The target is a bacterial acyltransferase, or possibly one domain of it.

Target sequence: MNSVTIESDILLAVFVHITDHSHEYRKVGLPIRIQSVFSKGPVVIKKGAWLAFGCHVLSGVTVGEYSVVAANSVVTKDVPPYSVVAGNPAHIVSAYDFEEKCWKRVEKSAKG

Starting nanobody (numbered sequentially along the chain): EVQLVESGGGLVQAGGSLRLSCVASGINVRKSALAWYRQPPGNERDWVATINGDNIFYADSVKGRFTVSRDNAKNTLYLQMNSLEPEDTATYYCWDILRQIWGQGTLVTVSS

Backbone model:
């Protein structure tokens, strides 16, 4: 087991799940239950973040400051600051534009 | 058409420095929320830093060693990497957050 660090001014809704470990499954020919536990690293929730109802945060993830994890999302990668992520797996759906001083939805494009 | 082109990668010894460039066309780096990501060999892309207006944010693993800047006249974003460690070895990508556009990446190899 690793660690979970939660900074100040965090809003955690109900049924939020944060785990700092997972079970190894990638060795074909061995039952999963006997494969080891692993972690991609600690989980850090930075100040001002909002983790909404029913979301999950997996090992090795940093949720950036003043970011939002939308309800029922599964976060498998770092969330940049001032960003909203949604989905399973979660992806950025909007970000704060400091130049224009407003939140903007990301454009739809071919995944790069 | 929007394009991001990274350059400046190469082989460097531990403790050394490199500066990466991301030349943009079709967007204005001054007005865009841009990020650096890196993908270590065999791993997923990890967030490194974001510049958004006058605000710059860094992942904890690079804070104090890496510096983001831009040259608005050359429409170029920079990543100055100091005190490089072998774990900084990765392909580094420039990313336009709202437009969801990635560059092609530049490889940085840090040897011990």
């Amino acid at each position: 087991m690793n660690s979970v660090t939660i900074e100040s001014d965090i809003l955690l809704a109900v049924f939020v799940h944060i785990t700092d470990h997972s079970h190894e499954y990638r060795k074909v020919g061995l039952p999963i239950r006997i494969q080891s536990v692993f972690s991609k690293g600690p989980v850090v929730i930075k100040k001002g973040a909002w983790l909404a109802f029913g979301c999950h945060v997996l090992s090795g993830v940093t949720v950036g400051e003043y970011s939002v994890v939308a309800a029922n999302s599964v976060v498998t990668k770092d969330v940049p600051p001032y960003s909203v992520v949604a989905g399973n797996p979660a992806h950025i759906v909007s970000a704060y534009d400091f130049e224009e001083k407003c939140w903007k939805r990301v454009e739809k494009s071919a995944k790069g | 058409e929007v394009q991001l082109v990274e350059s400046g990668g190469g082989l460097v010894q531990a403790g050394g420095s490199l500066r990466l460039s991301c030349v943009a066309s079709g967007i204005n780096v001054r007005k865009s929320a841009l990020a650096w990501y890196r993908q270590p060999p065999g791993n997923e892309r990890d967030w490194v830093a974001t510049i958004n207006g006058d605000n710059i944010f860094y992942a904890d693993s690079v804070k104090g060693r890496f510096t983001v800047s831009r040259d608005n006249a050359k429409n170029t974003l920079y990543l100055q990497m100091n005190s490089l460690e072998p774990e900084d070895t990765a392909t580094y990508y420039c990313w336009d957050i709202l437009r969801q556009i990635w560059g092609q990446g530049t490889l940085v190899t840090v040897s011990s």

All structures and changes in binding described here were computed, and none was checked by experiment.

## Mutant 1: Phe57→Ile

Phe57→Ile, in CDR2, came out far behind the starting design in the prediction. The phenylalanine had rested against target Glu65, Pro81, Tyr82 and Phe98, whereas the mutant could not be placed reliably on the target. Flat rings stack well against proline and other aromatics, which a branched aliphatic side chain probably could not reproduce.

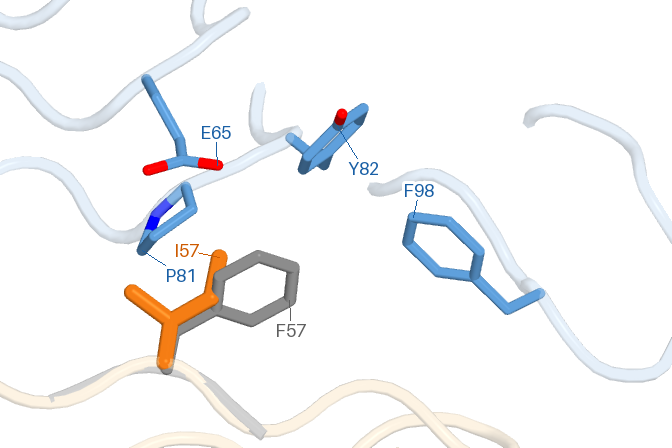
Phe57→Ile laid onto the earlier pose near target Glu65, Pro81, Tyr82 and Phe98, with the old side chain gray, the new one orange and target residues blue. Here and below, any dashes link polar atoms that lie close in one sampled model; a bond that most other predictions lack is treated as absent in the text.

## Mutant 2: Asn52→Gln

The prediction put Asn52→Gln, in CDR2, behind the starting design. Both amides hydrogen-bonded to the backbone of target Tyr96 and Phe98 and lay against the latter residue. The longer glutamine also reached target Asp97, so the contacts did not explain the setback.

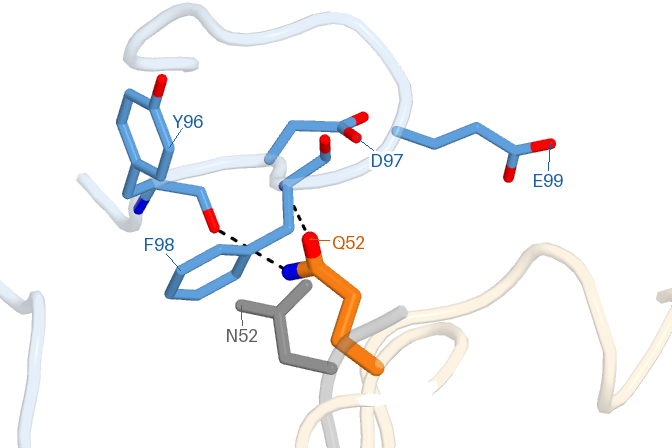
Asn52→Gln beside target Tyr96, Asp97, Phe98 and Glu99.

## Mutant 3: Phe57→Leu and Ile97→Leu

Phe57→Leu, paired with Ile97→Leu in CDR3, finished far behind in the prediction. Again no dependable binding arrangement emerged. Binder Ile97 had only grazed target Ala95 and Val106, making the loss of the ring at 57 the likelier cause, though the changes were not separated.

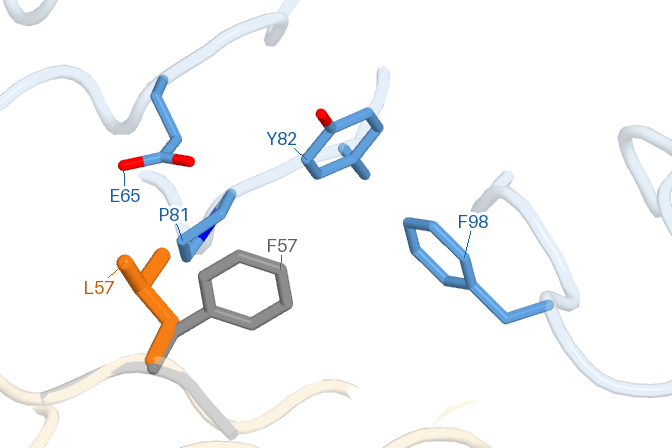
Phe57→Leu laid onto the earlier pose near target Glu65, Pro81, Tyr82 and Phe98.

## Mutant 4: Asn52→Gly and Ile97→Leu

With Asn52→Gly and Ile97→Leu, the design came out behind in the prediction. Leu97 settled against target Ala95, but glycine had no side chain to maintain the hydrogen bonds of Asn52. Binder Phe57 also lost touch with target Phe98. A loosened CDR2 may have outweighed the added packing.

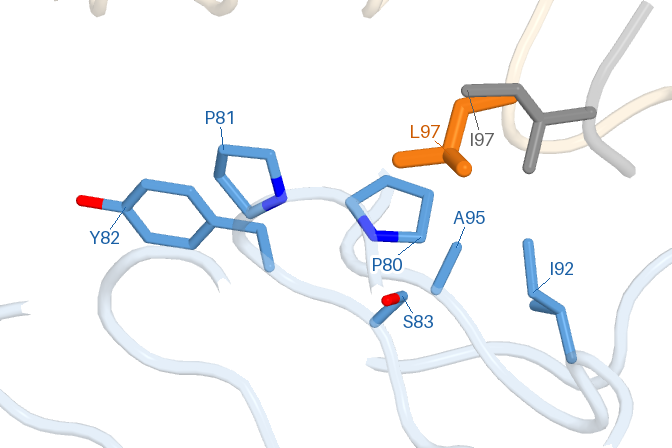
Ile97→Leu near target Pro81, Tyr82, Ile92 and Ala95.

## Mutant 5: Ala33→Tyr

Ala33→Tyr, in CDR1, came out ahead in the prediction and became the running best. Alanine had made no lasting contact, while tyrosine lay along target Ala95, Tyr96 and Asp97 and hydrogen-bonded to the Tyr96 backbone. Binder Asn52 gave up its own bond to that backbone, and Phe57 left target Glu65. Filling unused space beside the target strand apparently repaid these losses.

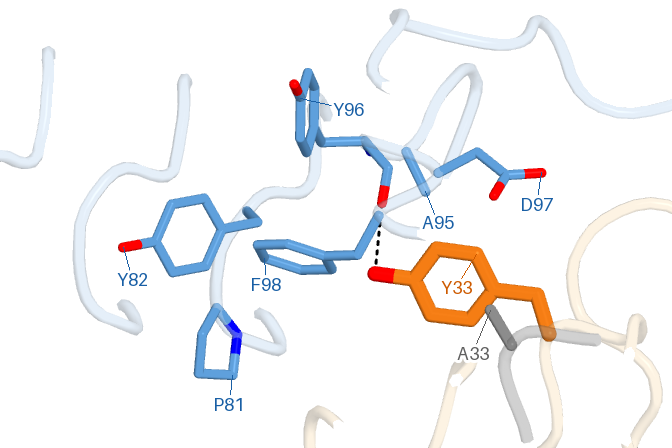
Ala33→Tyr beside target Ala95, Tyr96 and Asp97.

## Mutant 6: Asn52→Ser and Leu98→Tyr

Asn52→Ser together with Leu98→Tyr, in CDR3, drew about level in the prediction and was not kept. Serine retained the hydrogen bond to the backbone of target Phe98 but not that of Glu99. Tyrosine exchanged leucine's contact with target Val106 for one with Asp97 and bonded to the Ala95 and Asp97 backbone, while binder Tyr33 lost its hydrogen bond. Gains and losses may have cancelled.

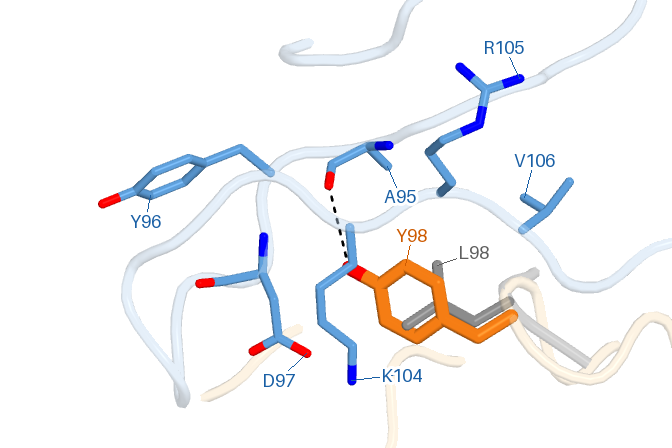
Leu98→Tyr among target Ala95, Asp97, Lys104 and Val106.

## Mutant 7: Arg30→Phe and Phe57→Arg

Combining Arg30→Phe, in CDR1, with Phe57→Arg left the design behind the running best in the prediction. Position 30 lost its salt bridge to target Glu99. Arg57 formed one with target Glu65 and still met Pro81, but no longer Tyr82 or Phe98, and binder Tyr33 shifted toward Pro81. The new charge pair seemingly could not make up for the old one and the aromatic packing together.

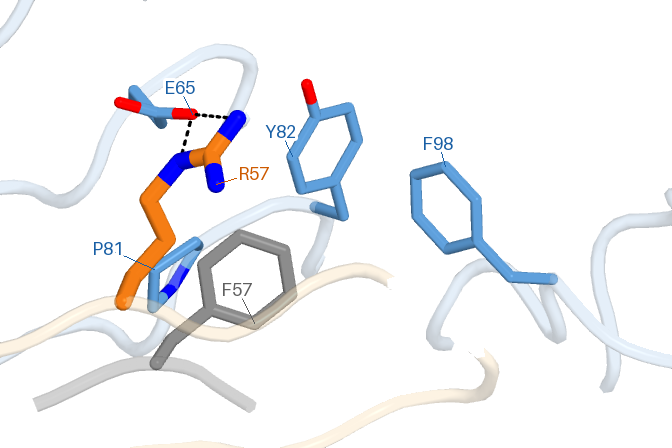
Phe57→Arg near target Glu65, Pro81, Tyr82 and Phe98.

## Mutant 8: Leu98→Phe

In the prediction, Leu98→Phe moved ahead and became the running best. The ring preserved leucine's contacts with target Lys104 and Val106, along with the main-chain hydrogen bond to Glu107, and extended to Ala95 and Asp97. Its broader face probably covered this pair of strands better, even though binder Tyr33 withdrew from target Tyr96 and Asp97.

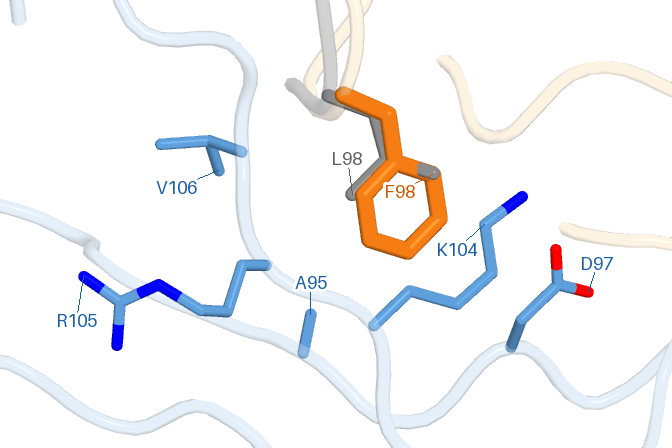
Leu98→Phe among target Ala95, Asp97, Lys104 and Val106.

## Mutant 9: Phe98→Trp

Phe98→Trp fell behind in the prediction. Tryptophan touched the same target residues and kept the main-chain bond to Glu107, so the contacts offered no explanation. The larger ring may simply have fitted less comfortably.

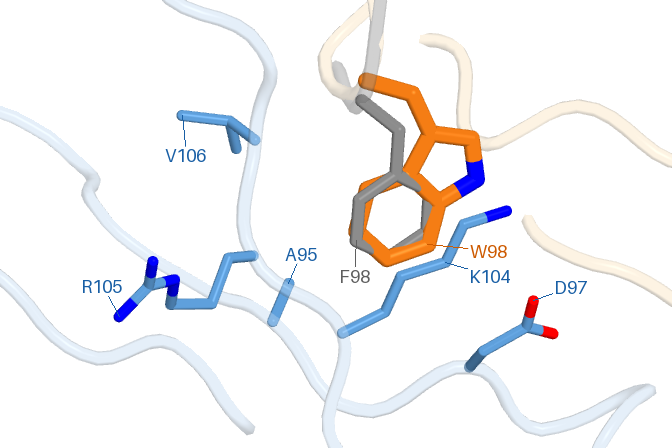
Phe98→Trp among target Ala95, Asp97, Lys104 and Val106.

## Mutant 10: Asn55→Ile and Phe98→Leu

The mutant carrying Asn55→Ile, in CDR2, and Phe98→Leu came out far behind in the prediction. Ile55 lay against target Phe98 as asparagine had, while Leu98 fell short of target Asp97. Amid other rearrangements, binder Phe57 parted from target Phe98 and Asn52 traded its backbone partner Glu99 for Tyr96. Leucine had already trailed phenylalanine at 98, and isoleucine may have added to the cost by disturbing CDR2.

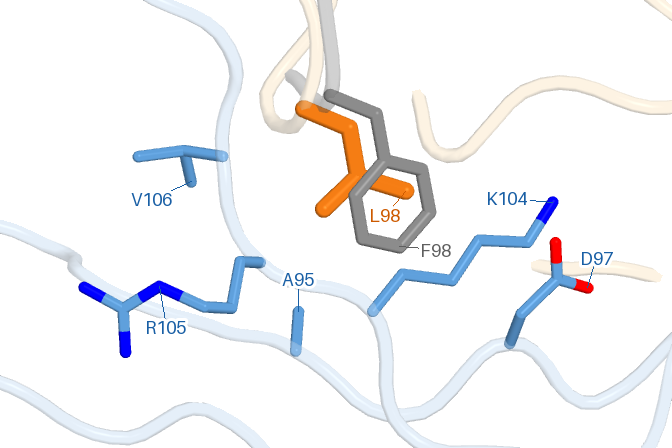
Phe98→Leu near target Ala95, Asp97, Lys104 and Val106.

## Mutant 11: Phe98→His

The prediction placed Phe98→His behind the running best. Histidine held on to target Ala95, Lys104 and the Glu107 backbone, but lost Asp97 and Val106. A smaller, more polar ring was presumably a poorer cover for this surface.

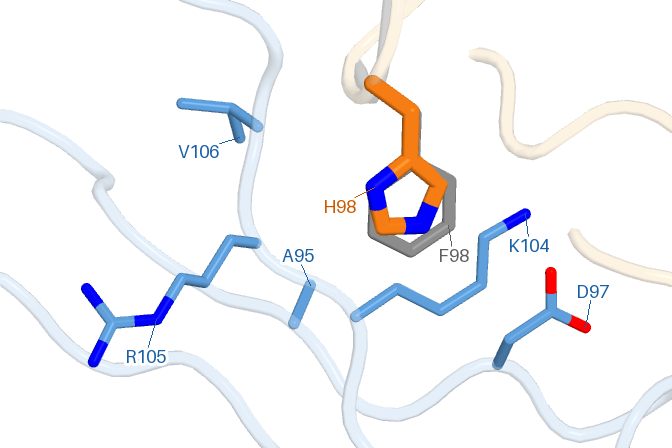
Phe98→His near target Ala95, Asp97, Lys104 and Val106.

## Mutant 12: Thr50→Asn and Gln100→Asn

Thr50→Asn, in CDR2, and Gln100→Asn, in CDR3, together came out ahead in the prediction, and both were carried forward. Position 50 only brushed target Pro80, before and after. Asn100 kept glutamine's contact with target Val106 and added hydrogen bonds to Ser109 and the Glu107 backbone. Framework Asp46 also met target Lys77, while binder Phe98 slipped off Val106. The shorter amide plausibly suited the target's C-terminal loop, but neither change was tried alone.

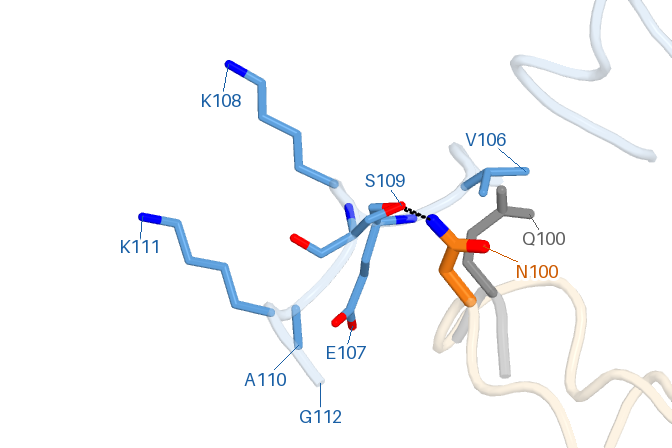
Gln100→Asn beside target Val106, Glu107 and Ser109.

## Mutant 13: Phe57→Ile and Phe98→Val

Phe57→Ile with Phe98→Val ended far behind in the prediction. With both the CDR2 ring over target Pro81 and the CDR3 ring by target Lys104 removed, the model found no trustworthy placement. Ile57 alone had done this earlier, so valine's share could not be judged.

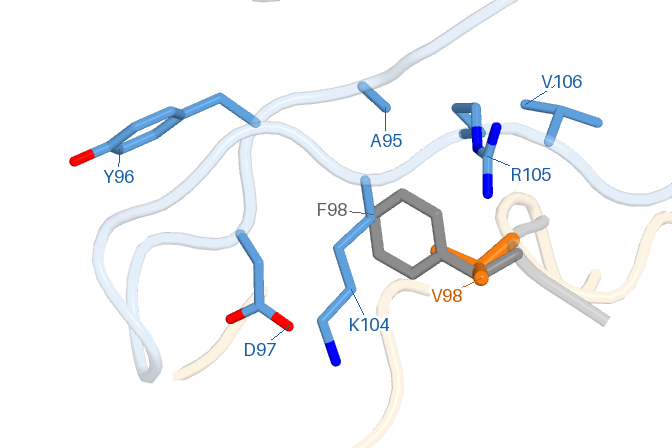
Phe98→Val laid onto the earlier pose near target Ala95, Asp97 and Lys104.

## Mutant 14: Asn52→Gln

Tried on the current running best, Asn52→Gln came out roughly even in the prediction and was not adopted. Glutamine kept the bond to the backbone of target Phe98, and replaced the one to Glu99 with a bond to Asp97. The same change had trailed in the starting design, suggesting that its effect depended on the surrounding residues.

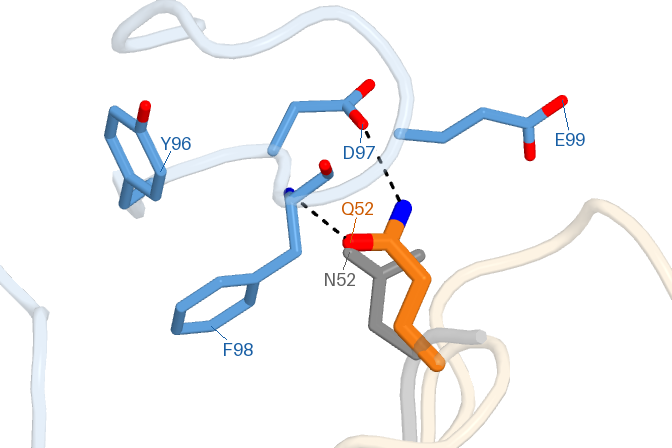
Asn52→Gln near target Asp97, Phe98 and Glu99.

## Mutant 15: Gly53→Leu and Asn100→Val

Gly53→Leu, in CDR2, plus Asn100→Val dropped behind in the prediction. Leucine pressed against target Glu99, which glycine had only skimmed. Valine still met target Val106 but could not make asparagine's hydrogen bonds to Glu107 and Ser109. Binder Phe98 and Arg99 gained contacts with target Val106 and Glu107, respectively, without rescuing the mutant. Either the lost bonds or the bulk at a flexible glycine position could have been responsible.

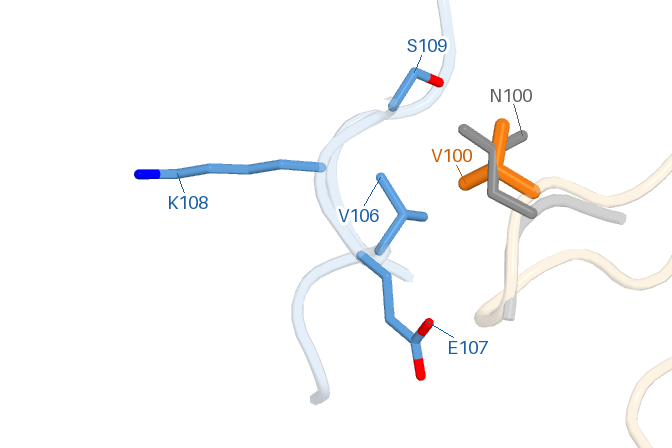
Asn100→Val beside target Val106, Glu107 and Ser109.

## Mutant 16: Tyr33→Phe

Tyr33→Phe was about level with the running best in the prediction, and tyrosine stayed. By now either ring made only glancing contact around target Ala95 and Tyr96, so the hydroxyl appeared dispensable in this setting.

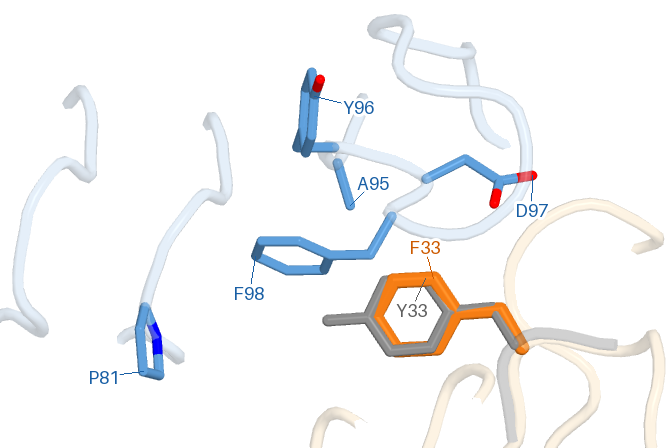
Tyr33→Phe near target Pro81, Ala95, Tyr96 and Asp97.

## The final design and its target

Mutant 12 was the best overall, far ahead of the start in the prediction and with a confidently modelled interface. It carried Ala33→Tyr, Thr50→Asn, Leu98→Phe and Gln100→Asn.

Final sequence: EVQLVESGGGLVQAGGSLRLSCVASGINVRKSYLAWYRQPPGNERDWVANINGDNIFYADSVKGRFTVSRDNAKNTLYLQMNSLEPEDTATYYCWDIFRNIWGQGTLVTVSS

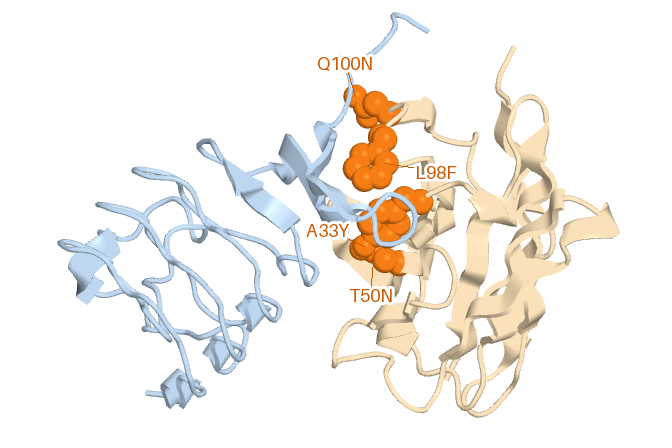
The final complex, with the target pale blue, the binder pale orange and the side chains that differ from the start as orange spheres.

The predictions favored phenylalanine at two binder positions: 57, against target Pro81, Tyr82 and Phe98, and 98, against target Ala95, Asp97 and Lys104, with a main-chain bond to Glu107. An aromatic ring at 33 was also favored, although its direct contacts had faded by the end.

Around these rings, the preferred design used short amides to hydrogen-bond to target loops: Asn52 to the backbone of Phe98 and Glu99, and Asn100 to Ser109 and the Glu107 backbone. Binder Asn55 lay against target Phe98. Further modelled support came from positions never varied, with binder Trp47 on target Pro80 and Pro81, Trp95 on Ile92, and salt bridges from binder Asp46 and Asp60 to target Lys77 and Lys46, respectively.

Above all, the predictions argued against aliphatic replacements at 57. They also disfavored leucine, histidine and tryptophan at 98 and, less certainly because the changes came in pairs, side chains unable to hydrogen-bond at 52 and 100.